# Nanobody replacements against a bacterial DUF2249 domain-containing protein

Target: MEIQLDVSMLEPCEPLEQVLEAIGKLASGDYLRVFHRREPHLLYPMLEKCGFSWQCLDDSSGGYEIYIWKSGDVTAARDVAAATP

Starting nanobody, numbered sequentially along the chain: QVQLQESGGGLVQPGGSLRLSCAASGTTFSTNNVGWYRQAPGKERELVASIFFSRFTFYAESVEGRFTISRDNVKNTLYLQMNSLKPEDTAMYYCRDVNTKSWGQGTQVTVSS

Structure prediction before any mutation:
């Protein structure tokens, strides 16, 4: 199931915190779709350390979409592949 | 009522060490996502170190290997041990409880000869 999280309008520091909180609640078979106004380079090492995979895509309006799922979750990985170009 | 009280800041020479403390009431640090942030004049507030999910620690690249975050669950207190301090570490340091979205008042760290 796709879980959407829009952090594009949040104050500095808040986007990272909200993404980390959301991955803590992510169920098997689900994935996050995060809307961000900047590419969150600091997030990626943290996701790796916590056992999460991601794919970052530019959107057509200059923002970013980051898909995040538990590493090894075959259902979520397949669903992300189907949801992305 | 969540209250976070930082202490331990001060003036120190380059290469020196300081230990920051953040005593908390109205919240439980042992179960919450917590961290230390800092803000230098004219700059955005930035993450320094955090503990998420009770066990994962994260550090800003600029402090990795020099700073250590820890907590004392009995005292409900968060610590930041800062070693090998550099002038660029000069900032106001803030305690953060992410679950309650609470900030402390800040403690000033100044690294200068």
């Amino acid at each position: 199931m796709e879980i959407q999280l829009d952090v594009s309008m949040l104050e500095p520091c808040e986007p990272l915190e909200q993404v980390l909180e959301a991955i803590g609640k992510l169920a098997s078979g689900d994935y996050l779709r995060v809307f961000h106004r900047r590419e969150p380079h600091l997030l990626y090492p943290m996701l790796e350390k916590c056992g999460f995979s991601w794919q970052c895509l530019d959107d057509s309006s200059g923002g970013y979409e980051i898909y995040i799922w538990k590493s090894g979750d075959v259902t979520a990985a397949r669903d992300v592949a189907a949801a992305t170009p | 009522q969540v209250q976070l009280q930082e202490s331990g800041g001060g003036l120190v020479q380059p290469g020196g060490s300081l230990r920051l403390s953040c005593a908390a009431s109205g919240t439980t640090f042992s179960t919450n996502n917590v961290g230390w942030y800092r803000q230098a004049p004219g700059k955005e507030r930035e993450l320094v170190a955090s503990i998420f999910f009770s066990r994962f620690t994260f550090y800003a690249e600029s402090v990795e290997g020099r700073f250590t975050i820890s907590r004392d669950n009995v005292k409900n207190t968060l610590y930041l041990q800062m070693n090998s301090l550099k002038p660029e570490d000069t900032a106001m340091y803030y305690c953060r409880d992410v679950n309650t979205k609470s900030w402390g008042q800040g403690t000033q760290v100044t690294v200068s000869s």

All structures and binding outcomes here were computed, and none was measured.

## Val98Tyr

Val98Tyr, in CDR3, scored below the parent sequence in silico. Valine had rested against the target's Glu17 and Glu21, whereas tyrosine reached only Glu17. In CDR2, binder Phe52 gained the target's Met46, but binder Phe58 lost Leu20, Lys49 and Cys50, suggesting that the larger ring disturbed packing beyond its own site.

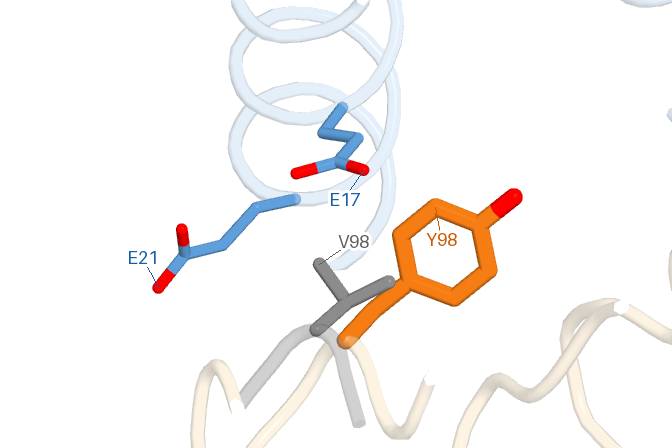
Val98Tyr, with the old side chain in gray, the new one in orange and the target's Glu17 and Glu21 in blue. Each close-up shows one of several predicted models, with close polar atoms joined by dashes; the description keeps to bonds found in a majority of the models.

## Phe56Leu and Arg96Lys

This pair was predicted to be harmful. In CDR2, Phe56 had covered the target's Lys49 and Cys50, while the smaller leucine only grazed Cys50. In CDR3, lysine preserved arginine's salt bridge to the target's Glu17. Lost aromatic surface is a plausible cause, although the lysine may have contributed and several contacts elsewhere also disappeared.

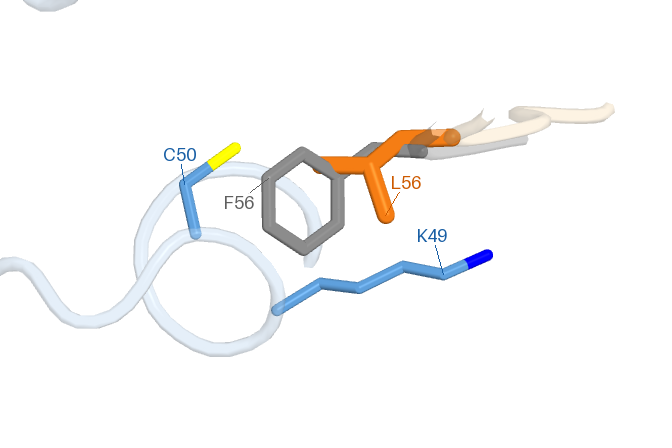
Phe56Leu beside the target's Lys49 and Cys50.

## Phe52Leu and Phe53Tyr

The double CDR2 mutant underperformed in silico. Leu52 still met the target's Leu20. Tyr53 kept the target's Gly24 and Cys50, but exchanged phenylalanine's packing on Leu20 and Ile23 for a hydrogen bond to the Leu20 backbone. That bond may have been poor compensation for nonpolar contact, though neither replacement was tested alone.

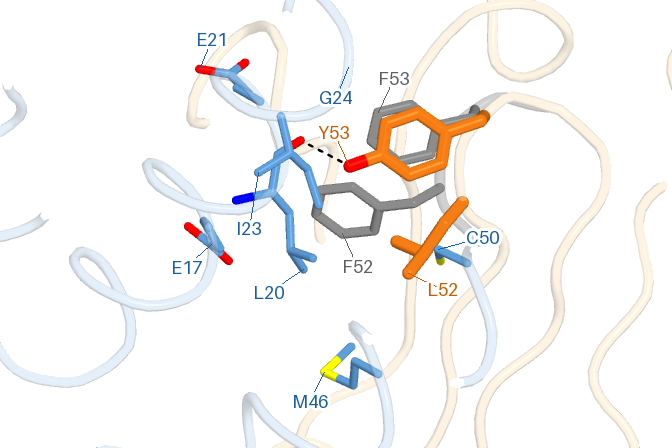
Phe53Tyr and Phe52Leu near the target's Leu20, Ile23, Gly24 and Cys50.

## Phe58Ile and Val98Asp

These replacements brought a large predicted loss. The mutant could not be placed reliably, so its contacts were unknown. Isoleucine removed a ring that had spanned the target's Leu20, Met46, Lys49 and Cys50. Aspartate put a negative charge where valine had met the target's Glu17 and Glu21, which would be expected to repel it.

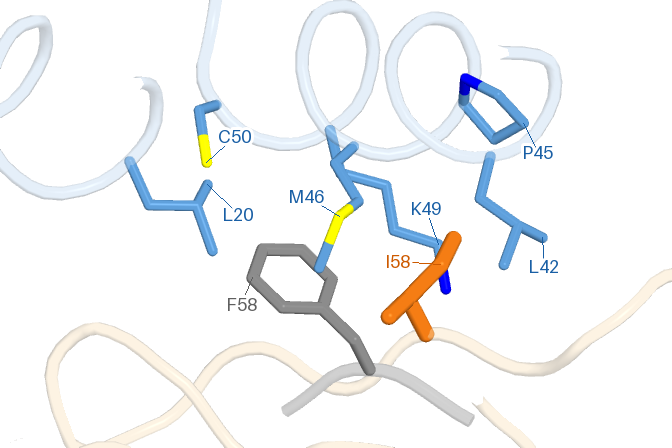
Phe58Ile with the target's Leu20, Met46, Lys49 and Cys50.

## Phe52Leu, Phe53Val and Phe58Tyr

The triple mutant scored far below the parent sequence, with no dependable binding geometry predicted. All three phenylalanines had touched the target's Leu20 and together covered much of the nonpolar patch around it. Shrinking two and adding a hydroxyl to the third probably spoiled that fit.

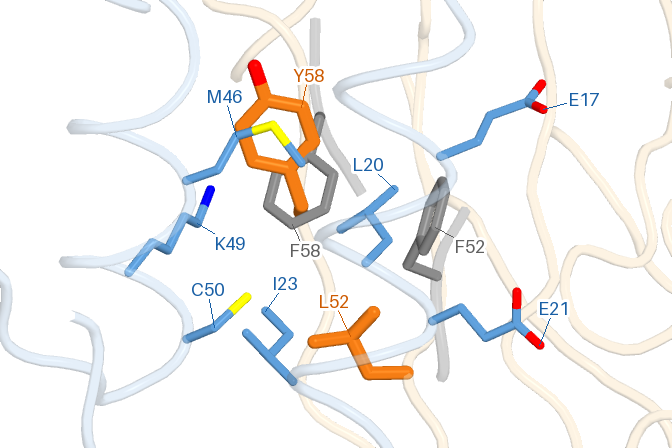
Phe58Tyr and Phe52Leu near the target's Leu20, Met46, Lys49 and Cys50.

## Phe52Asn

Predicted binding was sharply reduced by Phe52Asn alone, and the complex became uncertain. The ring had lain against the target's Leu20. A small polar amide is a poor partner for leucine, so the result suggested that this position needed hydrophobic bulk.

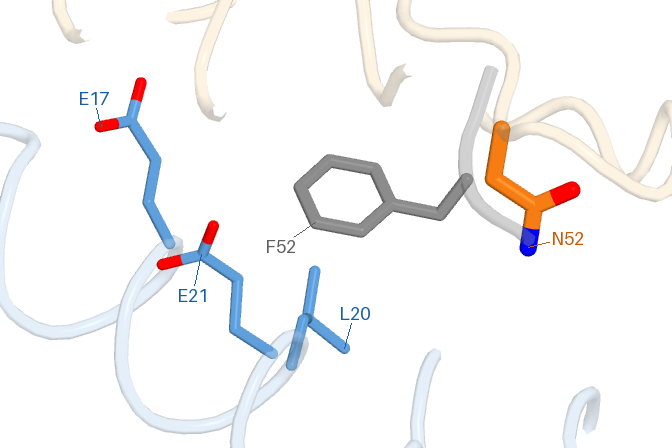
Phe52Asn laid onto the parent's pose, with the target's Glu17, Leu20 and Glu21.

## Phe53Gly

Phe53Gly gave a predicted loss. Phenylalanine had contacted the target's Leu20, Ile23, Gly24 and Cys50, and glycine held none of them. The nanobody shifted, binder Thr57 lost its backbone hydrogen bond to the target's Lys49, and binder Phe58 left Leu20 and Cys50. The ring apparently helped seat the whole loop.

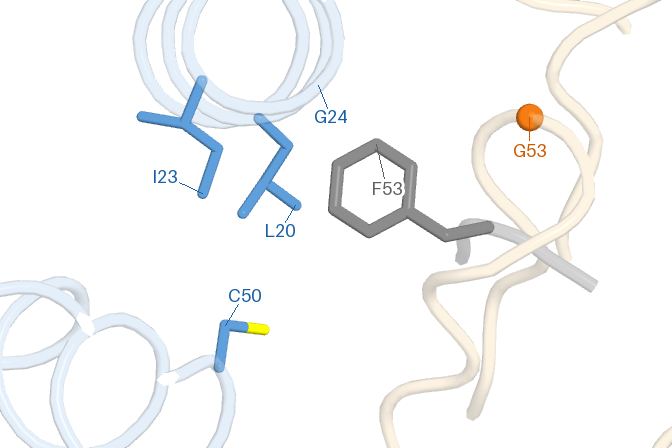
Phe53Gly opposite the target's Leu20, Ile23, Gly24 and Cys50.

## Phe53Leu, Thr57Arg and Phe58Met

This CDR2 mutant underperformed badly in silico and had no trustworthy placement. Flexible aliphatic chains replaced two rings that had packed around the target's Leu20 and Cys50. Thr57 had bonded to the target's Lys49 through the backbone, which arginine could in principle preserve, but it brought a like charge near that lysine. Any of these could have contributed.

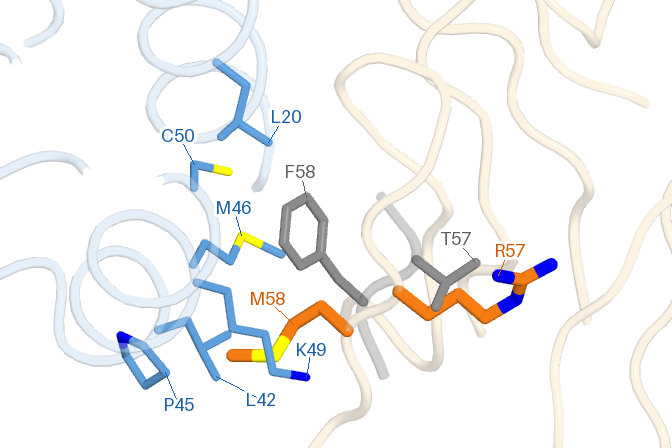
Phe58Met and Thr57Arg near the target's Met46, Lys49 and Cys50.

## Ser50Thr and Val98Tyr

Together, these replacements outperformed the parent sequence in silico, and both were carried forward. Ser50, in CDR2, had made no stable contact, while threonine brushed the target's Met46. Tyr98 met the target's Glu17 and Leu20, where valine had met Glu17 and Glu21. Binder Phe52 gained the target's Met46 and Cys50, and binder Phe58 moved from Leu20 and Lys49 toward Leu42.

Since Val98Tyr alone had been unfavorable, threonine made the difference in this background, perhaps by letting the rings settle around its added methyl group. Ser50Thr was never tested alone.

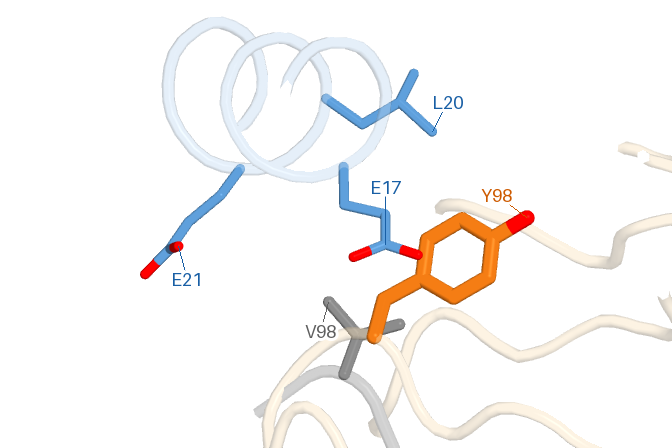
Val98Tyr with the target's Glu17, Leu20 and Glu21.

## Phe56Trp and Phe58His

The pair was predicted to be very harmful, and no reliable complex emerged. Phe56 had lain on the target's Lys49 and Cys50, and Phe58 now on Leu42, Pro45 and Met46. Histidine may have been too polar for the latter patch, or tryptophan too bulky for the former.

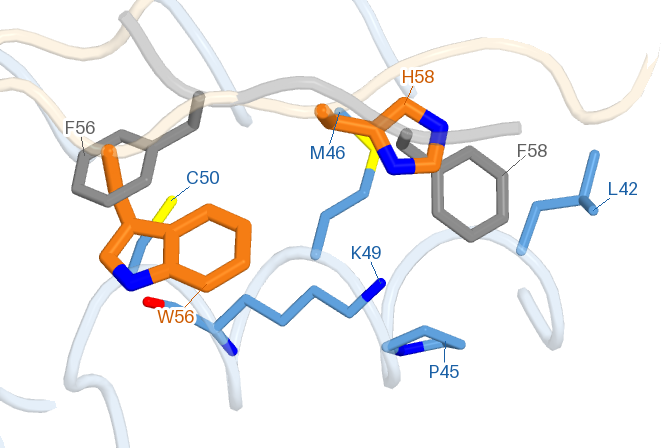
Phe56Trp and Phe58His with the target's Leu42, Pro45, Met46, Lys49 and Cys50.

## Tyr98Asn

Tyr98Asn caused a large predicted loss and left the binding mode unresolved. Tyrosine had bridged the target's Glu17 and Leu20. Asparagine is shorter and more polar, so it probably could not supply the packing that tyrosine, or valine before it, had provided.

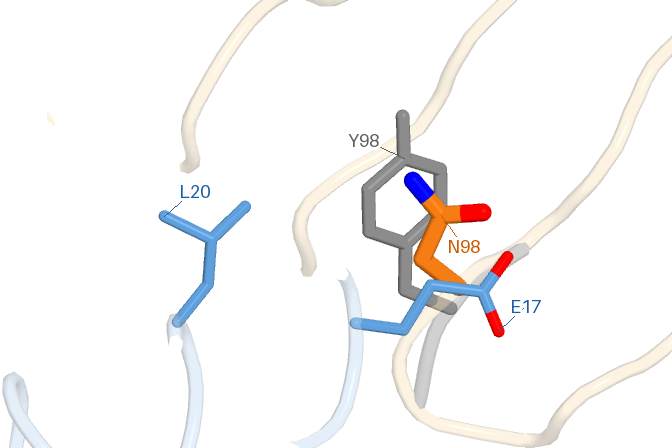
Tyr98Asn laid onto the parent's pose, beside the target's Glu17 and Leu20.

## Lys101Pro

Predicted binding was improved by this CDR3 replacement, which joined the parent sequence. Lysine had only skimmed the target's Gln18, and proline only skimmed Glu17. Elsewhere, binder Asn33 gained a hydrogen bond to the target's Glu21, while framework Tyr37 and Glu44 gained packing on the target's Glu17 and Pro12, respectively. Proline restricts the backbone, so the benefit may have come through loop shape.

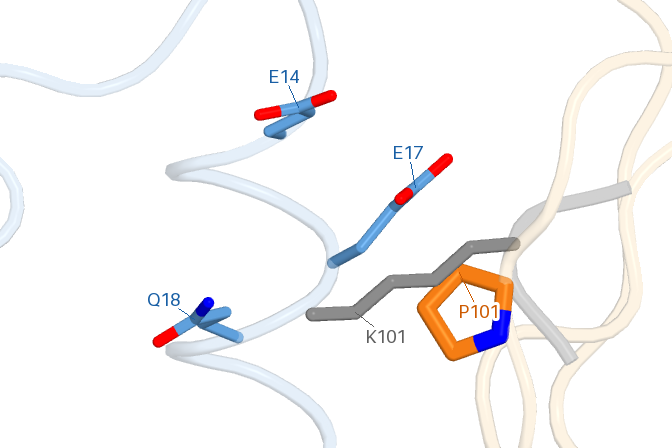
Lys101Pro near the target's Glu14, Glu17 and Gln18.

## Phe52Ile and Phe58Tyr

This mutant scored below the parent sequence in silico. Ile52 kept the target's Leu20 and Cys50 but gave up Met46 and Lys49. Tyr58 kept the target's Pro45 and Met46 but gave up Leu42, and binder Thr50 also lost Met46. Thinner coverage of this helix was the likely cost.

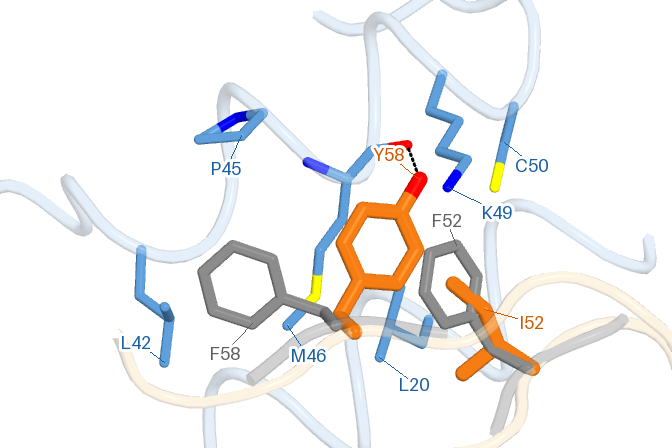
Phe58Tyr and Phe52Ile with the target's Leu20, Leu42, Pro45, Met46 and Cys50.

## Phe29Leu, Arg55Ile and Asn99Arg

The three replacements produced a predicted gain and were all retained. Positions 29 in CDR1 and 55 in CDR2 made no lasting target contact before or after. In CDR3, Asn99 had scarcely reached the target's Glu21, whereas the longer, positive arginine formed a salt bridge with it. That was the most visible explanation, but no mutant isolated it.

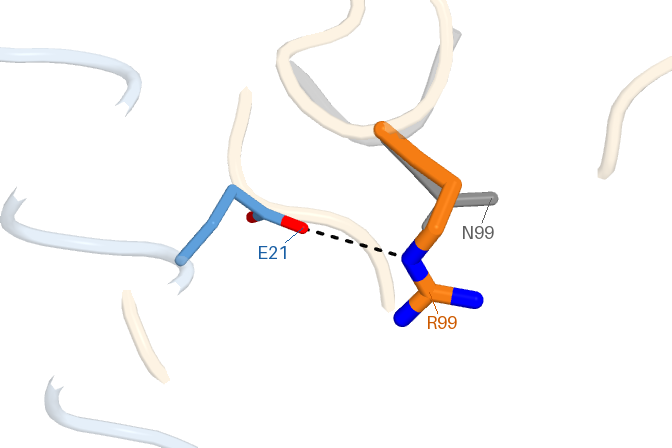
Asn99Arg and the target's Glu21.

## Asn33Met and Pro101Glu

Predicted binding fell steeply with this pair, and the mutant's placement was uncertain. Methionine could not reproduce the hydrogen bond that the Asn33 amide, in CDR1, could donate to the target's Glu21. Glutamate removed proline's restraint and brought negative charge near the target's Glu17. Either change could have been responsible.

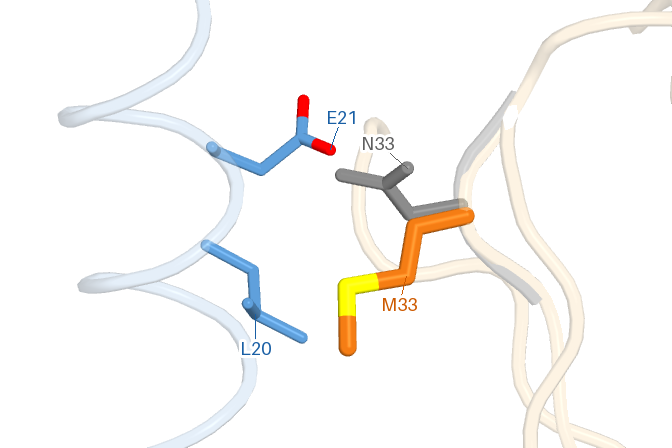
Asn33Met laid onto the parent's pose, with the target's Leu20 and Glu21.

## Phe53Trp and Pro101Asp

The mutant scored far below the parent sequence, without a credible modelled complex. Tryptophan may have crowded the site that Phe53 filled among the target's Leu20, Ile23, Gly24 and Cys50. Aspartate, like glutamate before it, replaced proline with an acid near the target's Glu17, so the loss could not be assigned to the larger ring.

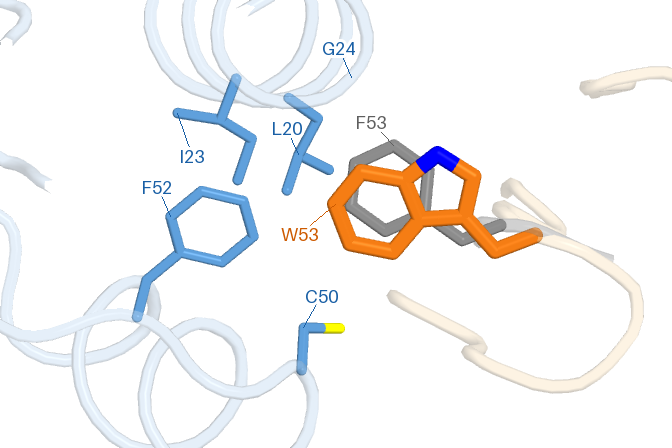
Phe53Trp among the target's Leu20, Ile23, Gly24, Cys50 and Phe52.

## Phe52Tyr and Phe58Ala

These replacements were predicted to be harmful. Tyr52 kept phenylalanine's contacts with the target's Leu20, Met46 and Cys50 and added a hydrogen bond to the Met46 backbone. Ala58 retained the target's Met46 but no longer reached Leu42 or Pro45. Framework Trp103 also lost its hydrogen bond to the target's Glu14. The truncation at position 58 seemed the likelier cause.

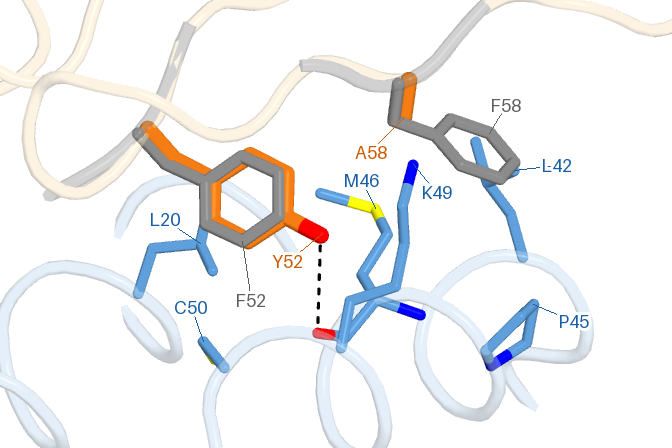
Phe52Tyr and Phe58Ala with the target's Leu20, Leu42, Pro45, Met46 and Cys50.

## Phe53Asn and Phe56Trp

A large predicted loss followed these replacements. Asn53 kept only the target's Cys50, abandoning Leu20, Ile23 and Gly24, while Trp56 preserved the packing on Lys49 and Cys50. Binder Asn33 gained a hydrogen bond to the target's Leu20 backbone, and binder Trp103 lost its bond to Glu14. The contacts pointed mainly to position 53, although tryptophan was not shown to be harmless.

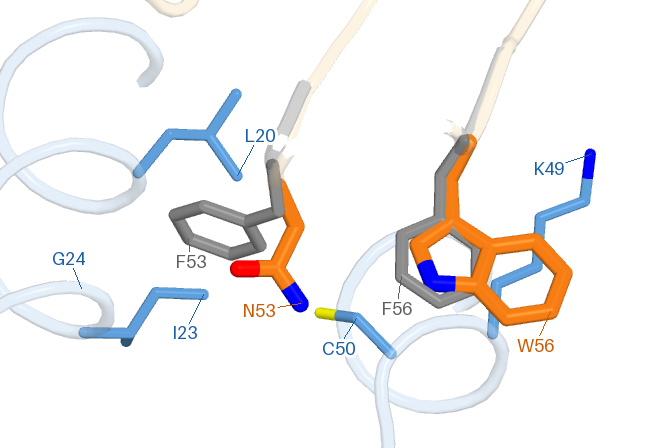
Phe53Asn and Phe56Trp with the target's Leu20, Ile23, Gly24, Lys49 and Cys50.

## Phe52Ile and Pro101Lys

This mutant underperformed the parent sequence in silico. Ile52 again held the target's Leu20 and Cys50 but missed Met46, and the restored lysine lacked proline's light touch on Glu17. Binder Phe58 gained the target's Lys49 and Cys50, but binder Tyr37 lost its packing on Glu17 and Thr57 its bond to Lys49. The result agreed with the earlier preference for proline, and the smaller residue at position 52 may have added to it.

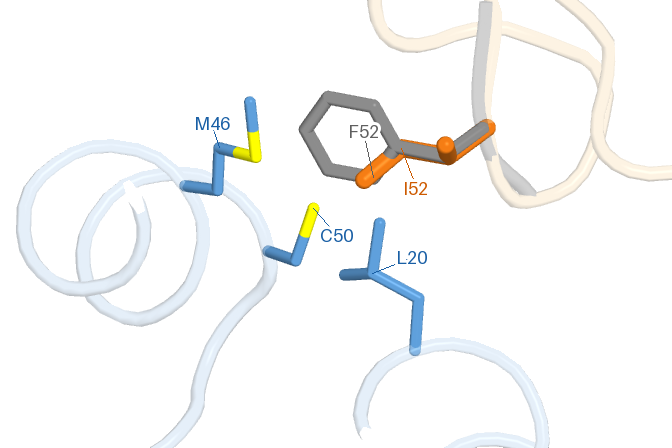
Phe52Ile with the target's Leu20, Met46 and Cys50.

## The final design and what the target favors

The best design carried Phe29Leu, Ser50Thr, Arg55Ile, Val98Tyr, Asn99Arg and Lys101Pro. It scored far above the starting nanobody in silico, with a confidently predicted interface.

Final sequence: QVQLQESGGGLVQPGGSLRLSCAASGTTLSTNNVGWYRQAPGKERELVATIFFSIFTFYAESVEGRFTISRDNVKNTLYLQMNSLKPEDTAMYYCRDYRTPSWGQGTQVTVSS

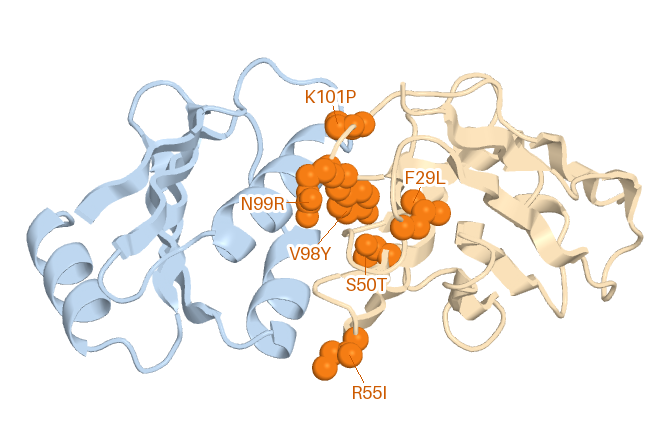
The final complex, with the target in pale blue, the binder in pale orange and side chains that differ from the start as orange spheres.

The predictions favored a cluster of CDR2 phenylalanines on the target's nonpolar helical surface. Binder Phe52 covered Leu20, Met46 and Cys50; Phe53 covered Leu20, Ile23, Gly24 and Cys50; Phe56 covered Lys49 and Cys50; and Phe58 covered Leu42, Pro45 and Met46. Threonines completed the loop, with Thr50 against the target's Met46 and Thr57 making a backbone bond to Lys49.

Along the target's acidic stretch, the predictions favored positive charges and hydrogen-bond donors. Binder Arg96 and Tyr37 engaged Glu17, Arg99 and Asn33 engaged Glu21, and Trp103 engaged Glu14. Tyrosine suited position 98 when paired with Thr50, and proline suited position 101. At the edge, framework Glu44 met the target's Pro12 and Arg38, and framework Arg45 met Cys13.

The predictions argued against small or polar residues at binder positions 52, 53 and 98. Every mutant that altered a ring in the CDR2 cluster lost ground, even with another aromatic, as did every mutant with an acid at 98 or 101, although most of these carried more than one replacement.